The target was a CdiI immunity protein domain-containing protein from Rhodospirillales.

Target sequence: MTDQEQNPDLDKDVDMRGIYRDHHHRLRASPDTFPVVLADFLETDVSEHSSWCEELLAGLERARRGESFIATGNIYEVMADPVMVEIKNGYDDALEPLRLPLRDLERALLAWLRAIE

Starting minibinder sequence: MAKKEKKVPLEELVKAAQEVVEEYKESGEDSIEALVTAEYEDGSEVEINMKASKDGLPHIMISFKNEEDLLDVLGVFGKNFLKELKKRFKKR

Modelled complex:
Amino acid sequence: MTDQEQNPDLDKDVDMRGIYRDHHHRLRASPDTFPVVLADFLETDVSEHSSWCEELLAGLERARRGESFIATGNIYEVMADPVMVEIKNGYDDALEPLRLPLRDLERALLAWLRAIE
Amino acid sequence: MAKKEKKVPLEELVKAAQEVVEEYKESGEDSIEALVTAEYEDGSEVEINMKASKDGLPHIMISFKNEEDLLDVLGVFGKNFLKELKKRFKKR
């Protein structure tokens, strides 16, 4: 349980359950493990864009320190404050956003980043 | 244009970000990373960090020093700002 790098959460305690590659080698997030909106966000907006995944993680780190951000990719808009994040379909304002604790998105992105590698 | 930093009055933030996108499209570069900063009258700042590549839709993050600034800027930008910037990446 000793930190081994500047980002100790990246490698050792990452929970990879529900993240897999299908037979076409596409990275997937199981809806049995992740809320449907989060699974789709990971597959479509983050996909295998490791630099974007890293930017989102950096934004979440800054949000824990009191900052905030709004981010957008292919389909989804992400808003973050120190405690909560909101993932919203940017094409349909009538769809209900997913709201989850900031740390839950952080853990999902860390797992997803590792799976890209 | 990548990693260029600009400071503008808050009311010009949207226009400045749009100009950065247009300059990127004319530059012939494969990717952009740009930082545009707006200042409030009290010296606090709002930053737009934009990343885009030729092979994908733009990924845009707008960062705020605190939640109050986020709420204030939403009053200026409106919800359509991000959508408008993404549309500009597709135009010539």

All structures and binding effects here were predicted by a model, so experiments might show something different.

The first candidate carried M61L, in the binder's fourth strand, where methionine nestled among target residues W52, L56, F69 and A71. It underperformed the starting design by a wide margin in silico. Leucine reached the same residues, but binder H59 lost its hydrogen bond to the backbone of target D45. A branched side chain may have fitted less easily than flexible methionine.

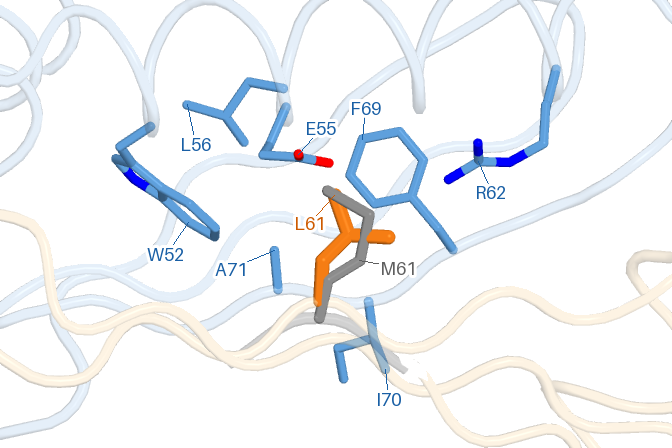
M61L near target W52, L56, F69 and A71, with the old side chain gray, the new one orange and target residues blue. Each close-up shows one of several predicted models, with close polar atoms joined by dashes; the text follows the consensus of the predictions, so the two can differ.

M61F put an aromatic ring into the same hydrophobic patch. This mutation was predicted to be strongly deleterious. Phenylalanine kept methionine's partners and added target E55 and G59, while binder K86 lost its hydrogen bond to target T72. The rigid ring probably gained its extra contacts at the expense of the surrounding fit.

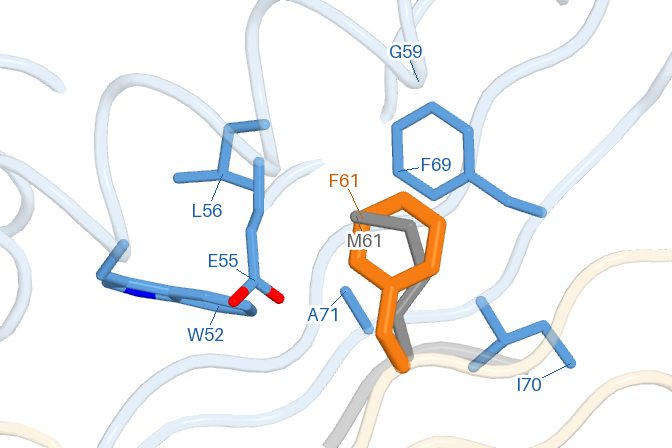
M61F among target W52, E55, L56, G59 and F69.

I62Y/K79D changed a fourth-strand isoleucine whose backbone paired with target I70, along with a loop lysine that grazed target E77. The candidate was expected to be a much weaker binder. It could not be placed reliably on the target, so neither mutation could be singled out as the cause.

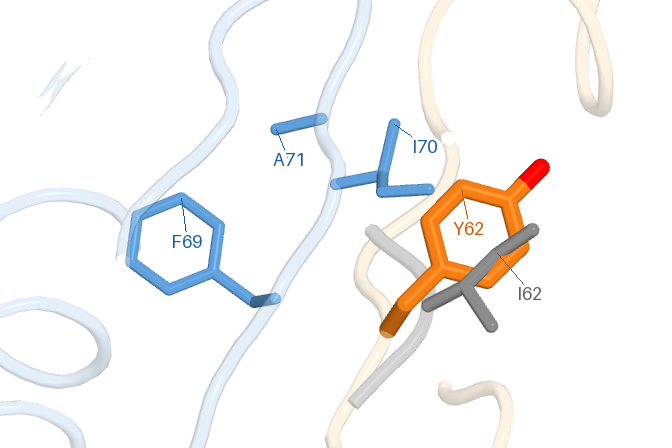
I62Y laid onto the earlier design's pose, beside target F69, I70 and A71.

F64H replaced a fourth-strand phenylalanine that rested against target S68 and shared a backbone hydrogen bond with it. The change was predicted to be deleterious. Histidine preserved the backbone bond but lost the packing, suggesting that a smaller, more polar ring covered this surface less well.

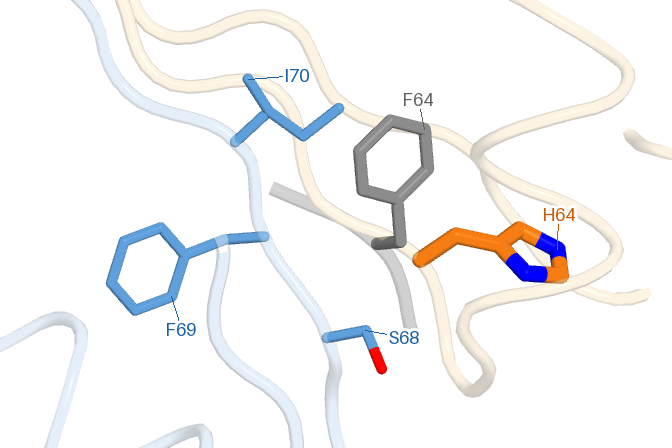
F64H beside target S68, F69 and I70.

In a binder loop, L57F enlarged a side chain that touched target N74. The predicted effect was neutral, and the starting design remained the running best. Phenylalanine contacted target G73 as well as N74, and binder D55 reached target H49, but these additions apparently contributed little.

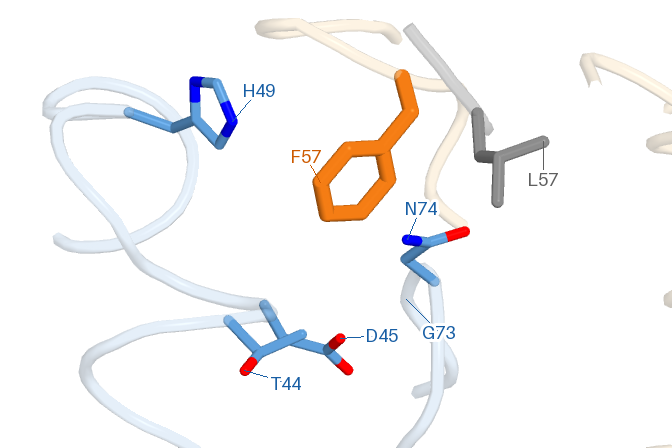
L57F near target H49, G73 and N74.

I60N/M61Q introduced two amides into the fourth strand, where I60 made backbone and packing contacts with target T72 and M61 occupied the patch around target W52. This candidate severely underperformed in silico, and no dependable binding arrangement emerged. Loss of nonpolar surface was a plausible cause, although the pair did not reveal each mutation's share.

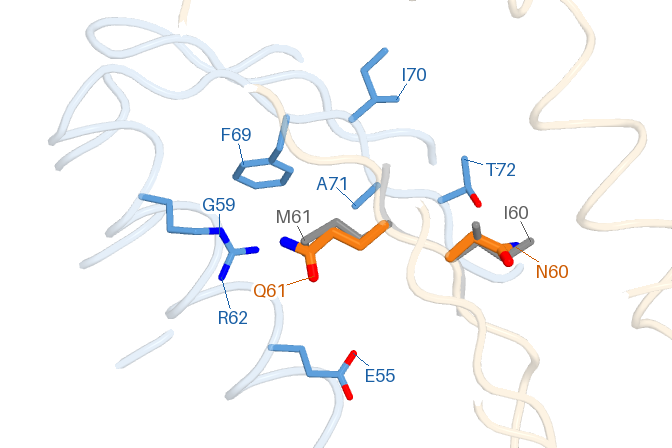
I60N/M61Q near target E55, F69, I70, A71 and T72.

K51M, in the binder's third strand, removed a lysine that lay against target E55 and formed a salt bridge with it. The result was expected to be a stronger binder and became the running best. Methionine contacted target S51 and W52 as well as E55, and binder N49 also settled against E55. Nonpolar packing along this target helix was probably worth more than the ion pair, whose charges water could also satisfy.

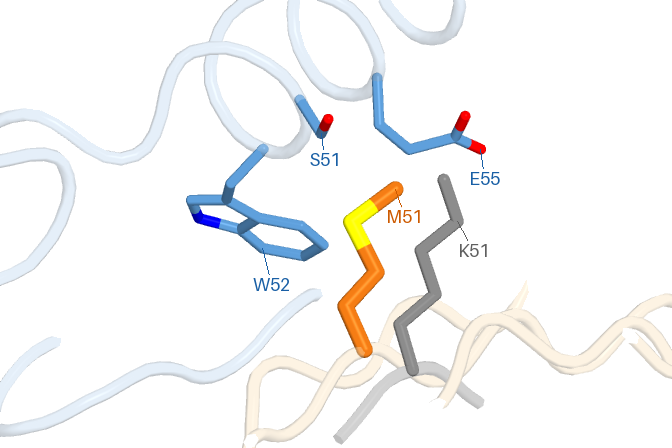
K51M beside target S51, W52 and E55.

On that background, I60Y/L82K altered the strand residue paired with target T72 and a third-helix leucine that covered target I70 and T72. Together they were predicted to be highly deleterious. The binding geometry became uncertain, leaving no contacts to interpret. Crowding by tyrosine or burial of the lysine's charge could have been responsible.

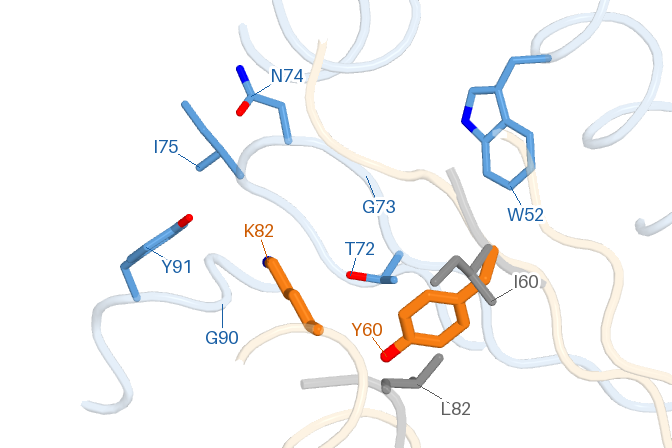
I60Y/L82K near target W52, T72, G73 and N74.

H59L exchanged a fourth-strand histidine that hydrogen-bonded to the backbone of target D45 and touched target H49, W52 and G73. In silico, the candidate underperformed the running best. Leucine retained those packing partners but could not supply the hydrogen bond, which suggested that this site rewarded a polar group as well as shape.

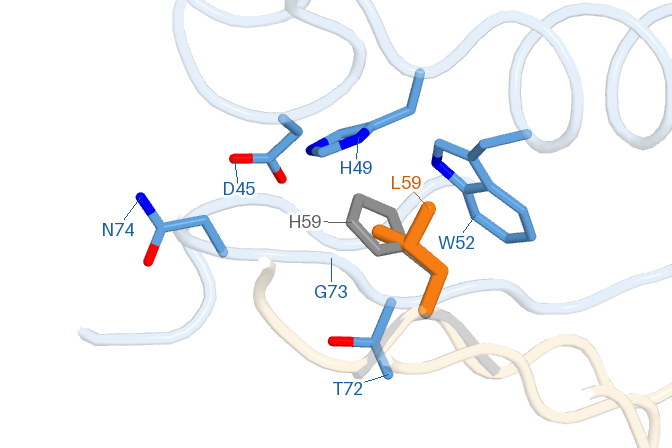
H59L among target D45, H49, W52 and G73.

N49T changed a third-strand asparagine that leaned on target E55 and hydrogen-bonded to it. The mutation was predicted to be beneficial and was carried forward with K51M. Threonine kept both interactions, while binder F64 gained contact with target I70 and binder H59 lost contact with target H49. Being β-branched, threonine may have steadied the strand while offering its hydroxyl to the glutamate.

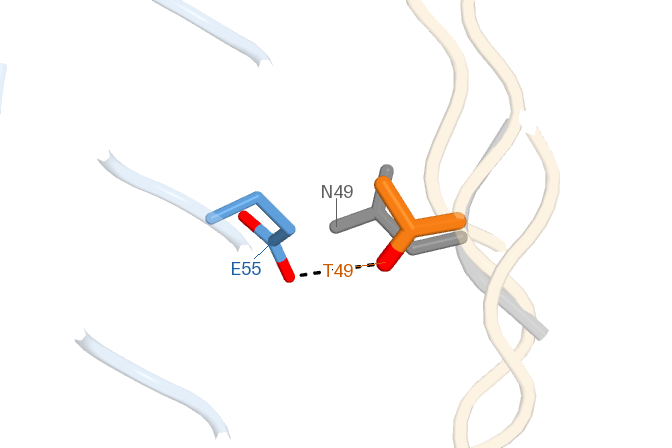
N49T beside target E55.

L57D/K90R combined a change at the loop leucine touching target N74 with one at a third-helix lysine that only brushed target Y91. The pair outperformed the running best in silico, and both mutations were kept. Aspartate still touched N74, arginine found no consistent partner, and binder I62 gained packing against target I70. These contacts did not clearly explain the gain or show which mutation produced it.

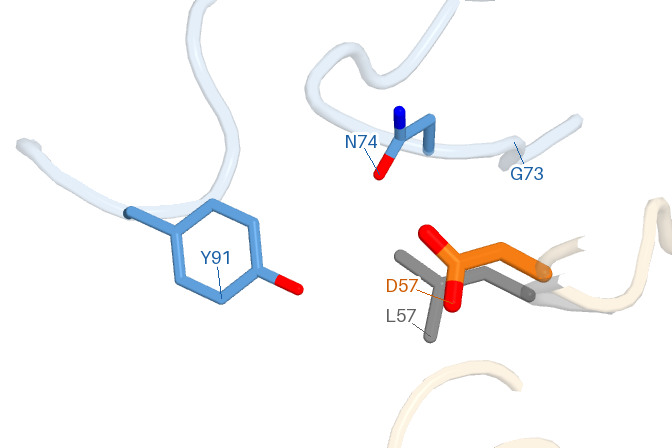
L57D near target G73, N74 and Y91.

K86Y replaced a third-helix lysine that lay along target T72 and hydrogen-bonded to both that residue and the backbone of target G73. A much weaker binder was expected. Tyrosine touched target T72, G73 and N74 and bonded to the latter two, but the bond to T72 disappeared, as did the packing of binder H59 against G73. The bulky ring may have disturbed a polar site better suited to slender lysine.

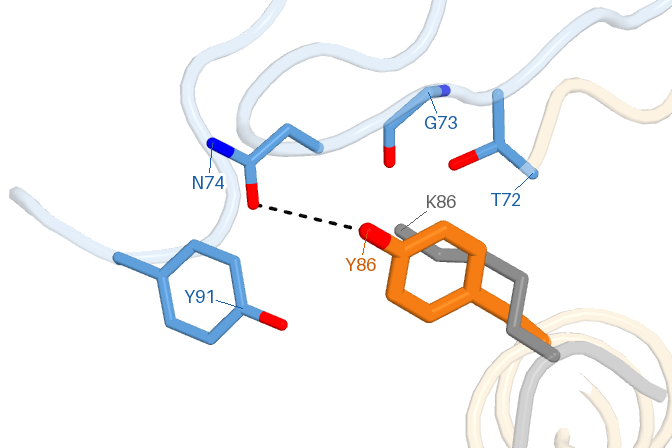
K86Y beside target T72, G73 and N74.

M51K restored the original lysine where the binder's methionine spanned target S51, W52 and E55. The reversion was predicted to be strongly deleterious. The salt bridge to E55 returned, but packing against target S51 and W52 vanished, and binder T49 lost its hold on E55. Lysine therefore seemed both to cover the helix less well and to compete with threonine for the glutamate.

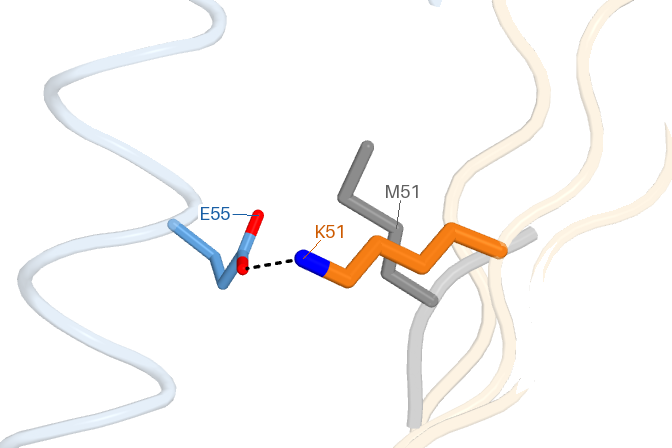
M51K beside target E55, with the old binder laid onto the new pose.

F64S removed a fourth-strand ring that by then lay across target S68, F69 and I70. The candidate underperformed heavily in silico. Serine kept only the backbone bond to S68, and binder I62 lost its packing against I70. As with histidine, strand pairing apparently could not make up for the loss of a broad hydrophobic side chain.

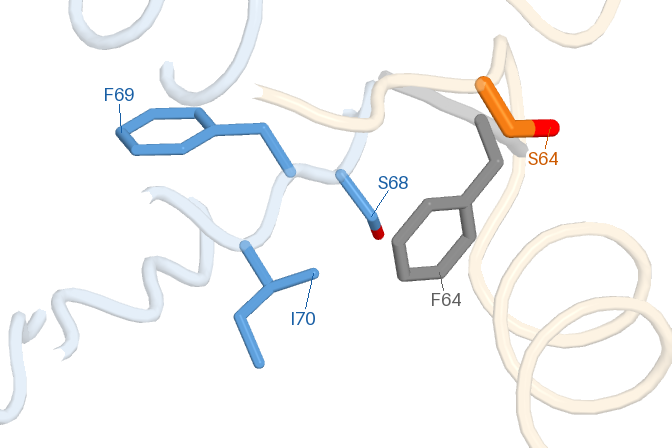
F64S beside target S68, F69 and I70.

M61Q, this time alone, altered the methionine that contacted target W52, E55, L56, F69 and A71. It was expected to give a far weaker binder. Glutamine still reached W52, F69 and A71 but lost E55 and L56. Because it resembles methionine in length and flexibility, the likely penalty was placing a polar amide in a hydrophobic patch.

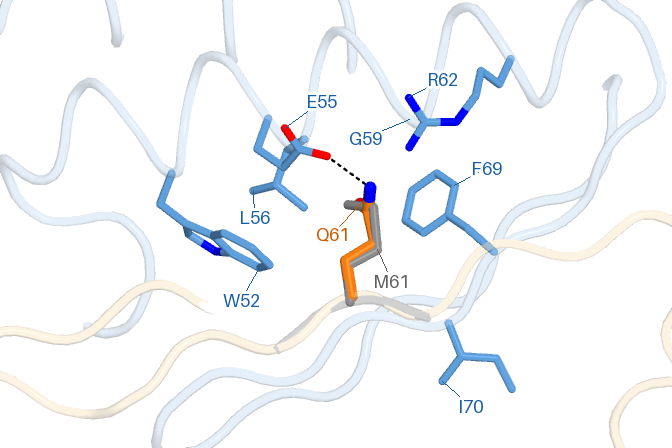
M61Q among target W52, E55, L56 and F69.

H59L/K86Q changed both the histidine bonded to target D45 and the lysine bonded to target T72 and G73. The combination was predicted to be severely deleterious. The binder shifted on the target, with leucine touching only W52 and glutamine keeping the hydrogen bonds but not the packing against T72. Loss of the D45 bond probably contributed, given the earlier result for H59L alone.

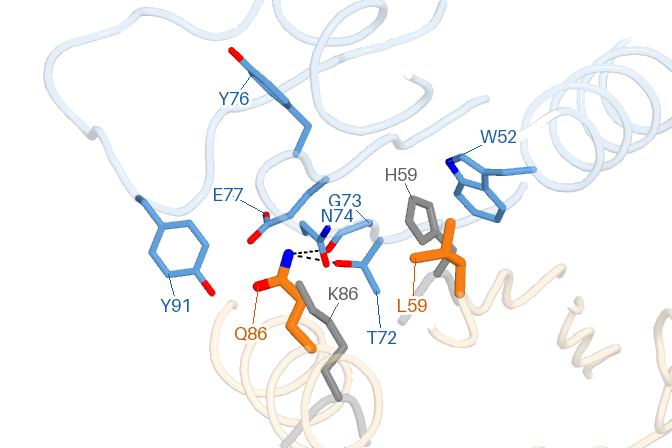
H59L/K86Q near target W52, T72, G73 and N74.

S53T/K86Q paired the same substitution of the lysine at target T72 and G73 with a change to a third-strand serine that had no lasting target contact. In silico, this candidate greatly underperformed the running best. Threonine likewise found no stable partner, while glutamine kept the G73 bond and T72 packing but lost the T72 hydrogen bond. Every candidate lacking K86 had fared poorly, hinting that its reach or charge mattered, although K86Q was never tested alone.

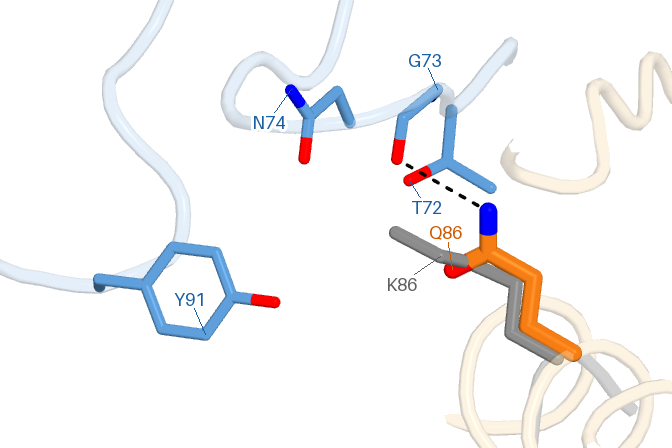
K86Q beside target T72, G73 and N74.

The best design overall carried N49T/K51M/L57D/K90R. It was expected to be a much stronger binder than the starting design, and its interface was modelled with confidence.

Final sequence: MAKKEKKVPLEELVKAAQEVVEEYKESGEDSIEALVTAEYEDGSEVEITMMASKDGDPHIMISFKNEEDLLDVLGVFGKNFLKELKKRFRKR

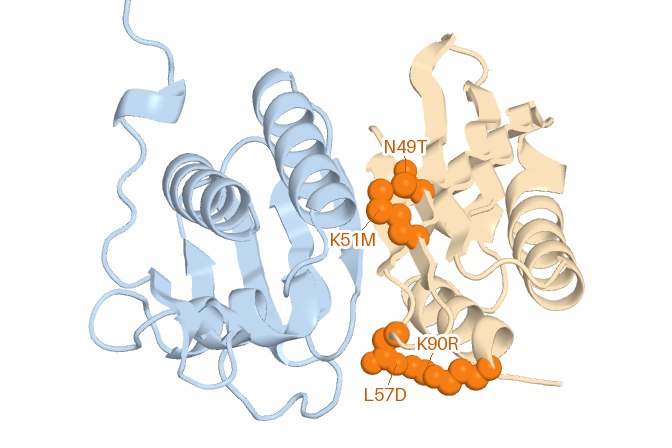
The whole final complex, with the target pale blue, the binder pale orange and side chains that differ from the start as orange spheres.

The predictions favored a binder whose fourth strand paired, through the backbones of I60, I62 and F64, with target T72, I70 and S68. Around this pairing they favored nonpolar side chains of particular shapes: flexible methionine at binder position 61 for the patch formed by target W52, L56, F69 and A71, another methionine at 51 against the target helix, and phenylalanine at 64 across the target strand, which binder L82 also covered. The preferred polar contacts came from threonine at 49 to target E55, histidine at 59 to the backbone of target D45, and lysine at 86 to target T72 and G73. Binder loop position 57 was more permissive, accommodating leucine, phenylalanine or, together with R90, aspartate.

The same predictions argued against branched, aromatic or polar replacements for binder M61, smaller polar residues at 64, lysine at 51, and the loss of H59 or K86. Paired mutations that included I60 or I62 also fared badly. Neither extra contacts nor a salt bridge ensured stronger predicted binding, and the favored designs added packing while preserving the hydrogen bonds along the target strand and its neighboring loops.